Client: My target is an SCP2 domain-containing protein from a Planctomycetota bacterium. The site combines a greasy helical patch with polar loops and lysines, so a binder must cover hydrocarbon while satisfying charges and backbone groups.

Target: MSEELKEIFDNMKKRYRQGIIEKKTTYYFSLGDDADHKWTVTLSPKTCTVKKGKNENADCVLKTSPNLFKRMVYGKFRPGPIDFVMGKVKSNDPEKLKQLSKAFTLPN

Starting minibinder: MSRRERILALLREMLKELEEEYEKYKGNGELGVLFTQLLMMVEWFGEQSKKDPELLEEVFEIFDEFFAKNDLPESVKRKYEEYKRRFLSQ

This is the structural model for those sequences.
Amino acid sequence: MSEELKEIFDNMKKRYRQGIIEKKTTYYFSLGDDADHKWTVTLSPKTCTVKKGKNENADCVLKTSPNLFKRMVYGKFRPGPIDFVMGKVKSNDPEKLKQLSKAFTLPN
Amino acid sequence: MSRRERILALLREMLKELEEEYEKYKGNGELGVLFTQLLMMVEWFGEQSKKDPELLEEVFEIFDEFFAKNDLPESVKRKYEEYKRRFLSQ
Repeated sequence: MSEELKEIFDNMKKRYRQGIIEKKTTYYFSLGDDADHKWTVTLSPKTCTVKKGKNENADCVLKTSPNLFKRMVYGKFRPGPIDFVMGKVKSNDPEKLKQLSKAFTLPN
Repeated sequence: MSRRERILALLREMLKELEEEYEKYKGNGELGVLFTQLLMMVEWFGEQSKKDPELLEEVFEIFDEFFAKNDLPESVKRKYEEYKRRFLSQ
């Protein structure tokens, strides 16, 4: 699983759509308890920077399982309100997660 | 006022009084995530109870479970219990 996540995050820069994010925004991905599954992505209008590790000062956090995150990335799962209500997907700012999804092309 | 309208009014009043405390925990930390989930539960419940009135019979069980599963500040838990008692004494 750690290698699959690394591949996803390493490829985010080439899938980044410039101009969608208007203000520098930092996202922290906490994909289970494993320290190897913590990733931080900083998006600006022109750049996408990816760094392994947690970020307690990120603007937005996504907490979900590694498998569910992978399904979201490949377009096989799109969280709805019930998924947040039941805690399947957790965030401090679901609207920023929606904005995030618009800023990347699908890997397929 | 219908039972549904009274429950929704209670939940919205609770949210309003917790707004200041929510701003203290707003962020990417555990409490900020839990507060966001709580707010989404209230909004979701408001919308779903229009379609499924049987959810009203379980409202306090659902919220009791949330507070039992999660480590929210005691002040927030007390406010929830206060609003629950106000409704049940209705």

How does it sit?

Consultant: All structures and outcomes here are computed predictions, untested by experiment. The binder's helix 2 runs from the target's Lys63 across the Lys90–Asn92 loop to Phe84, Val85 and Ile82. The end of helix 1 also makes contact.

Client: What does Y22F+G27A+E30K+Q37M do in the first round?

Consultant: It is expected to be a much weaker binder, with no reliable pose. Binder Glu30 paired with target Lys63, which a lysine might repel, and methionine cannot replace binder Gln37's hydrogen bond to the target's Val85 backbone. Four simultaneous mutations leave the cause open.

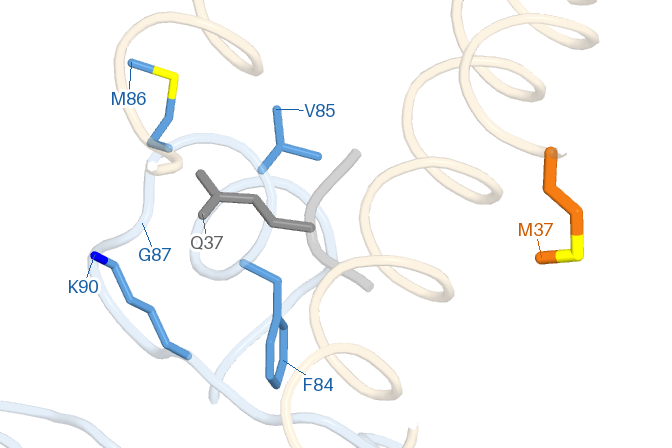
Q37M laid onto the earlier pose near target Val85 and Lys90, with the old side chain gray, the new orange and target residues blue. In every panel, a dashed line is a polar contact in that particular model; the text follows the consensus of the predictions, so the two can differ.

Client: And Q37N alone?

Consultant: It underperforms badly in silico, and the complex becomes uncertain. Asparagine keeps the amide but is one carbon shorter, perhaps too short to reach the target's Val85 backbone.

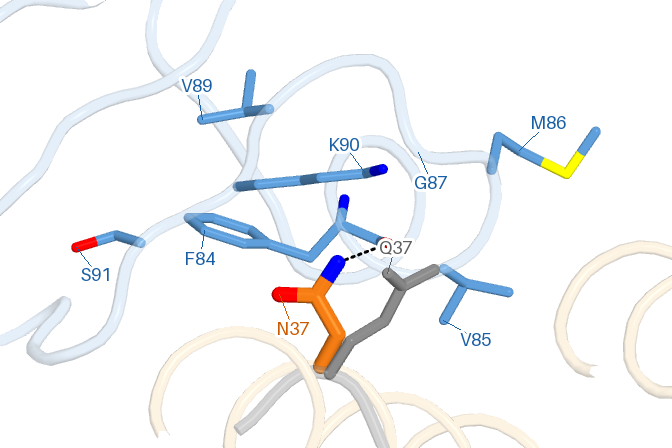
Q37N beside target Phe84, Val85 and Lys90.

Client: What about M41I, also on helix 2?

Consultant: That is predicted to diminish binding sharply. Binder Met41 rested against target Val85, while the variant has no dependable placement. Branched isoleucine may fit less well than flexible methionine.

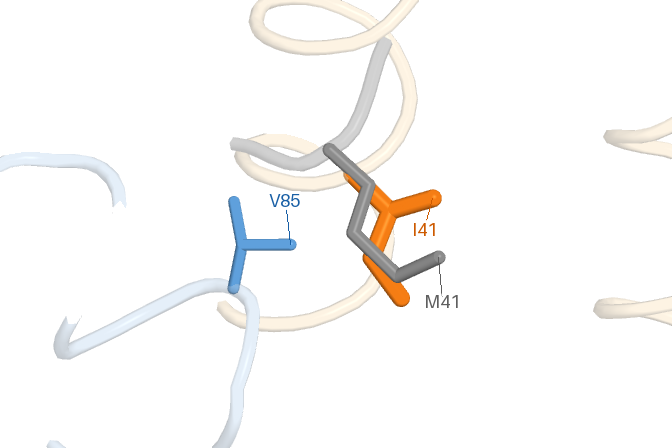
M41I next to target Val85.

Client: How does Q37V fare?

Consultant: It is expected to hurt greatly. Valine touches target Lys90 but cannot make glutamine's hydrogen bond. The binder shifts, gaining a salt bridge from its Lys24 to target Asp33 while its Thr36 leaves target Pro94.

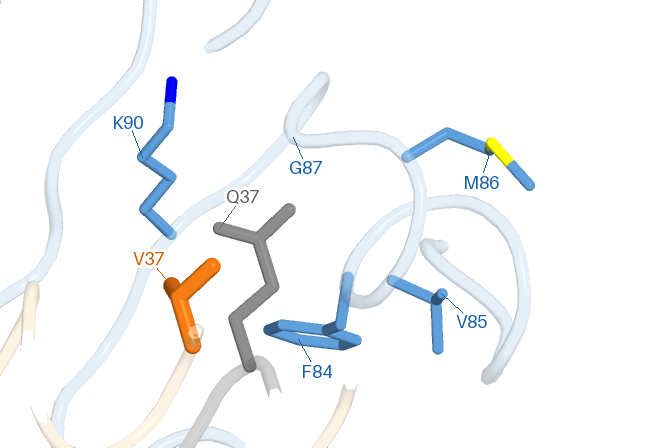
Q37V with target Val85 and Lys90.

Client: Next, N28L+E30P+V33A+M41I?

Consultant: The set underperforms severely in silico, without a credible pose. It removes binder Asn28's hydrogen-bonding amide and Glu30's charge, and shrinks Val33 against the target's Lys90–Asn92 loop. It also includes M41I, already unfavorable alone.

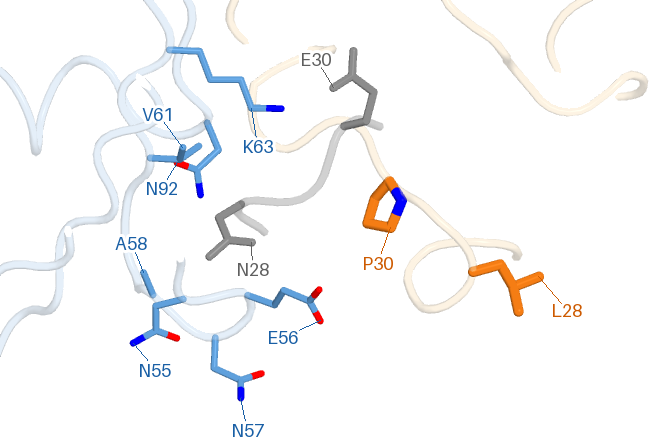
N28L+E30P laid onto the earlier pose near target Asn55, Glu56 and Lys63.

Client: What happens with M14R on helix 1?

Consultant: It is predicted to boost binding greatly and becomes the running best. Methionine had no lasting contact, whereas arginine lies against target Met86 and hydrogen-bonds to its backbone. This seems to anchor helix 1: binder Leu10 now meets target Met86, Glu21 pairs with target Lys90, and Tyr25 hydrogen-bonds to target Lys63.

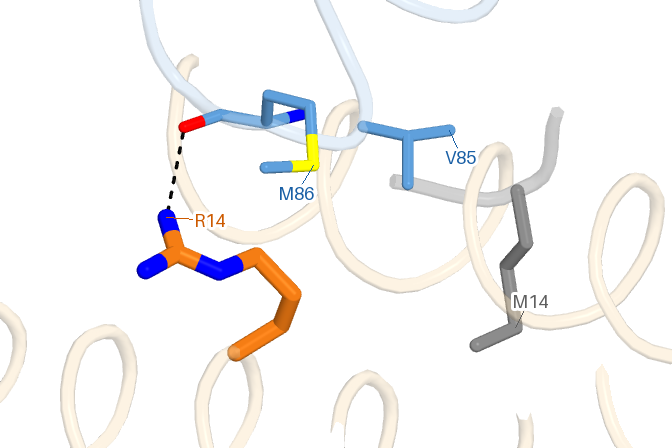
M14R near target Val85 and Met86, with the old binder laid onto the new pose.

Client: Suppose we add Q37K.

Consultant: Expect a far weaker binder. Lysine only grazes target Phe84 and Val85, losing glutamine's backbone bond. The polar contacts just gained by binder Arg14, Glu21 and Tyr25 disappear too. A positive charge may sit poorly near target Lys90.

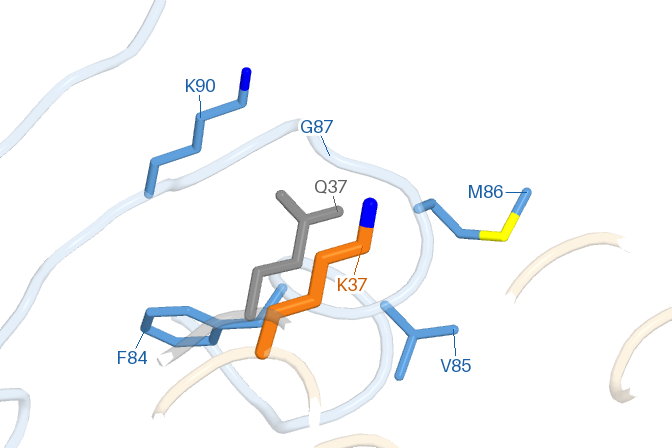
Q37K beside target Phe84, Val85 and Lys90.

Client: And L10V?

Consultant: Predicted binding is essentially unchanged, so Leu10 stays in the binder. Both side chains touch target Met86, suggesting that a smaller hydrocarbon suffices here.

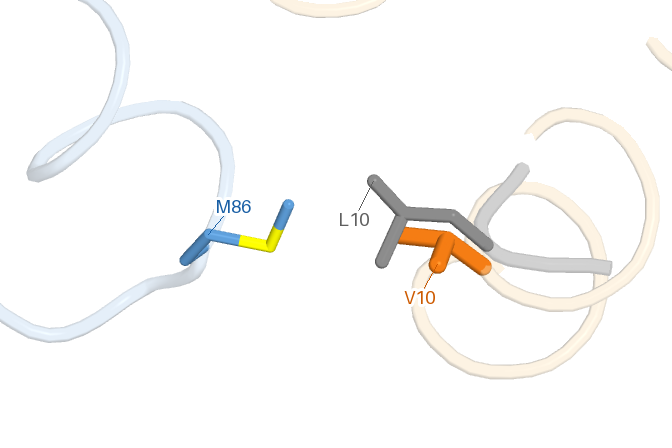
L10V against target Met86.

Client: How about M41R?

Consultant: It is expected to hurt considerably. Arginine keeps methionine's contact with target Val85 and adds a hydrogen bond to its backbone, but binder Gln37 and Arg14 lose their backbone bonds. The newcomer may compete with Gln37 for the same partner.

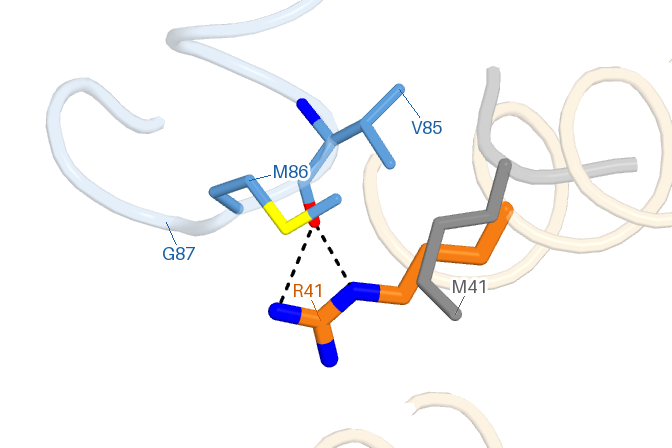
M41R near target Val85 and Met86.

Client: What does N28E do at the end of helix 1?

Consultant: It outperforms the running best in silico and replaces it. Asparagine by now only brushed target Glu56, and glutamate has no stable partner. Elsewhere, binder Gln37 gains a hydrogen bond to target Lys90 and Met40 meets target Pro94, while Tyr25 loses its bond to target Lys63. Negative charge may suit the target's lysines, but no direct contact explains the gain.

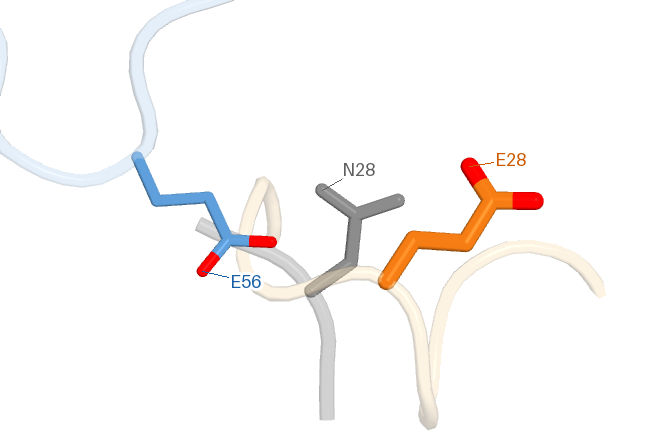
N28E near target Glu56.

Client: Then E21Q+Y25R+W44Y+F45W?

Consultant: This is expected to be a weaker binder. Binder Gln21 loses the salt bridge to target Lys90, and Arg25 puts positive charge beside target Lys63. The new aromatics both touch target Val85, so charge is the likelier problem, though nothing isolates it.

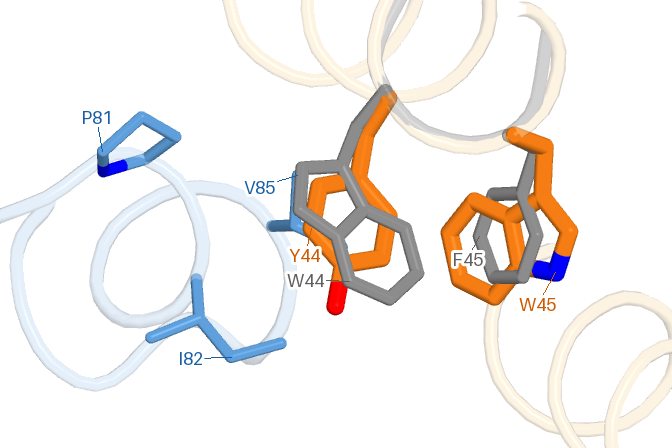
W44Y+F45W by target Ile82 and Val85.

Client: And R14F+G32E+T36S+F45M?

Consultant: Predicted binding diminishes steeply, and no convincing pose emerges. Phenylalanine cannot make binder Arg14's hydrogen bond, serine lacks Thr36's methyl near target Pro94, and Glu32 might crowd target Asn92. Any could contribute.

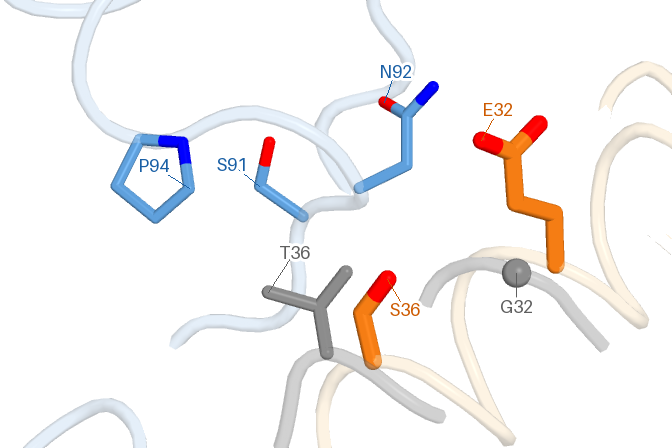
T36S+G32E with target Ser91, Asn92 and Pro94.

Client: What of R14Q+L38I+M40F+I62L?

Consultant: It performs about equally in silico and is not kept. Binder Gln14 preserves arginine's contacts with target Met86, suggesting that the charge is dispensable. Binder Phe40 still covers target Phe84 and Pro94 and adds Val85. The other mutations lie off the interface.

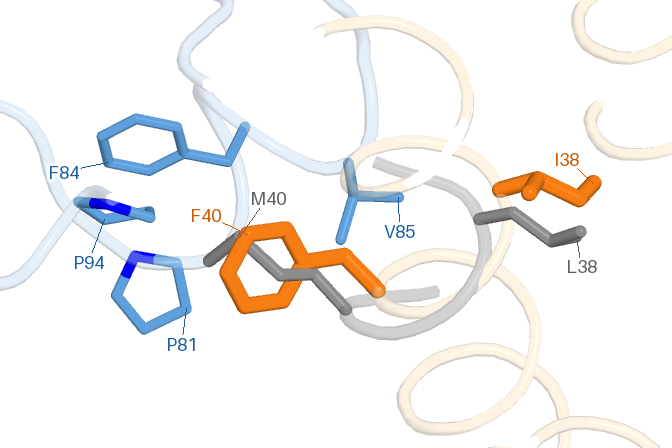
M40F+L38I near target Phe84, Val85 and Pro94.

Client: How does Q37N do on the current running best?

Consultant: It is expected to hurt. Glutamine bonded to the target's Val85 backbone and Lys90, whereas asparagine bonds to the Phe84 backbone instead. The pose survives this time, perhaps steadied by helix 1.

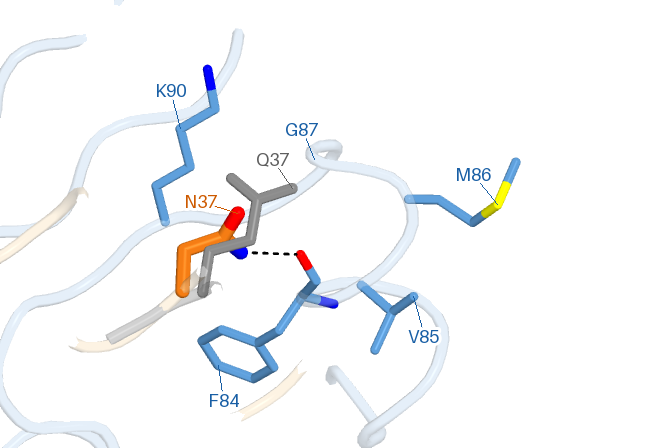
Q37N among target Phe84, Val85 and Lys90.

Client: What about L10T+Y25N+V33K+L34I?

Consultant: It underperforms heavily in silico, with no trustworthy pose. Binder Val33 nestled among target Val61, Lys63 and the Lys90–Asn92 loop, where another lysine could be repelled. The neighbors of target Met86, Lys63 and Lys90 change too, so blame is uncertain.

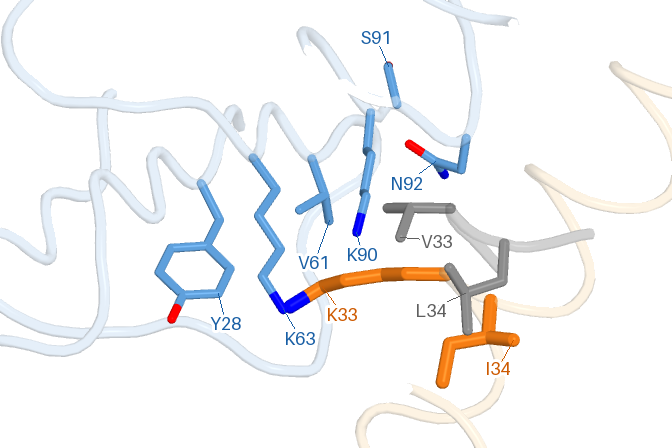
V33K+L34I near target Val61, Lys63 and Lys90.

Client: And Y25F alone?

Consultant: No real change in binding is predicted, and the running best stands. The ring still leans on target Lys63, so the hydroxyl appears optional. Binder Lys24 and Glu28 gain salt bridges to target Asp33 and Lys63 respectively, perhaps offsetting losses such as Gln37's bond to target Val85.

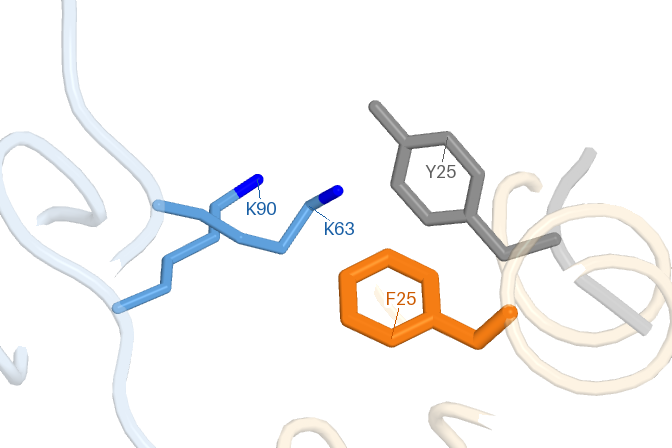
Y25F beside target Lys63 and Lys90.

Client: How does Y25K+E30K+V33F+M40F fare?

Consultant: A much weaker binder is expected. Binder Lys25 loses contact with target Lys63, and Lys30 gives up the salt bridge to it. Both phenylalanines retain their predecessors' partners, which points tentatively to the added positive charges.

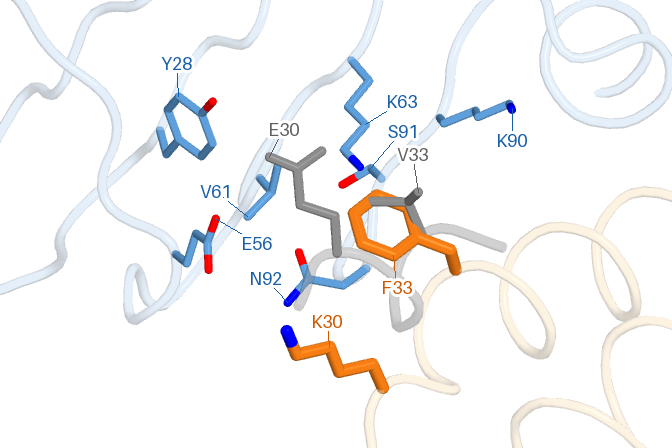
V33F+E30K near target Glu56, Val61 and Lys63.

Client: And R14Q+L18R+Y25F+G27R?

Consultant: The combination is expected to help and becomes the running best. Binder Gln14 touches target Met86 without the hydrogen bond, and Phe25 stays against target Lys63. The binder's Lys24 and Glu28 salt bridges return, and Glu28 gains a backbone hydrogen bond with target Lys54. Yet binder Arg18 approaches the like-charged target Lys90 and Arg27 has no firm contact, so the gain is not fully explained.

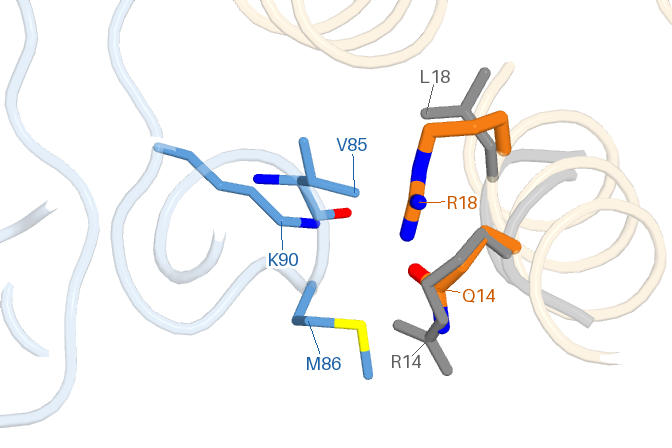
R14Q+L18R near target Val85, Met86 and Lys90.

Client: Which design is best overall?

Consultant: That one, carrying M14Q+L18R+Y25F+G27R+N28E relative to the start. It far outperforms the start in silico, with a confidently modelled interface.

Final design: MSRRERILALLREQLKEREEEYEKFKREGELGVLFTQLLMMVEWFGEQSKKDPELLEEVFEIFDEFFAKNDLPESVKRKYEEYKRRFLSQ

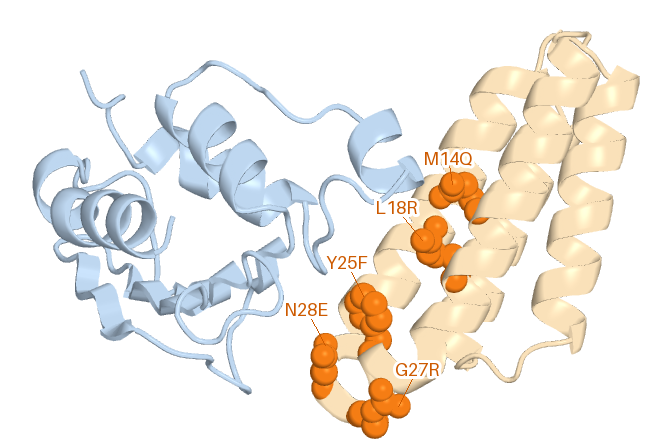
The final complex, with the target pale blue, the binder pale orange and side chains differing from the start as orange spheres.

Client: So what does this target want?

Consultant: On the binder's helix 2, the predictions favor Gln37 reaching the backbone of the target's Phe84 and Val85, and Met41 against Val85. Binder Val33 and Thr36 fit the target's Lys90–Asn92 loop, while large nonpolar side chains at 40 and 44 cover the target's Phe84, Pro94, Ile82 and Val85.

On helix 1, they favor a long polar residue at 14 and leucine or valine at 10, both against target Met86. An aromatic at 25 and glutamates at 21, 28 and 30 suit the target's lysines, while binder Lys24 pairs with target Asp33.

They disfavor shortening or charging Gln37, and isoleucine or arginine at 41. Positive charge at binder positions 25, 30 and 33 also looks unfavorable, although that evidence comes only from combined mutations.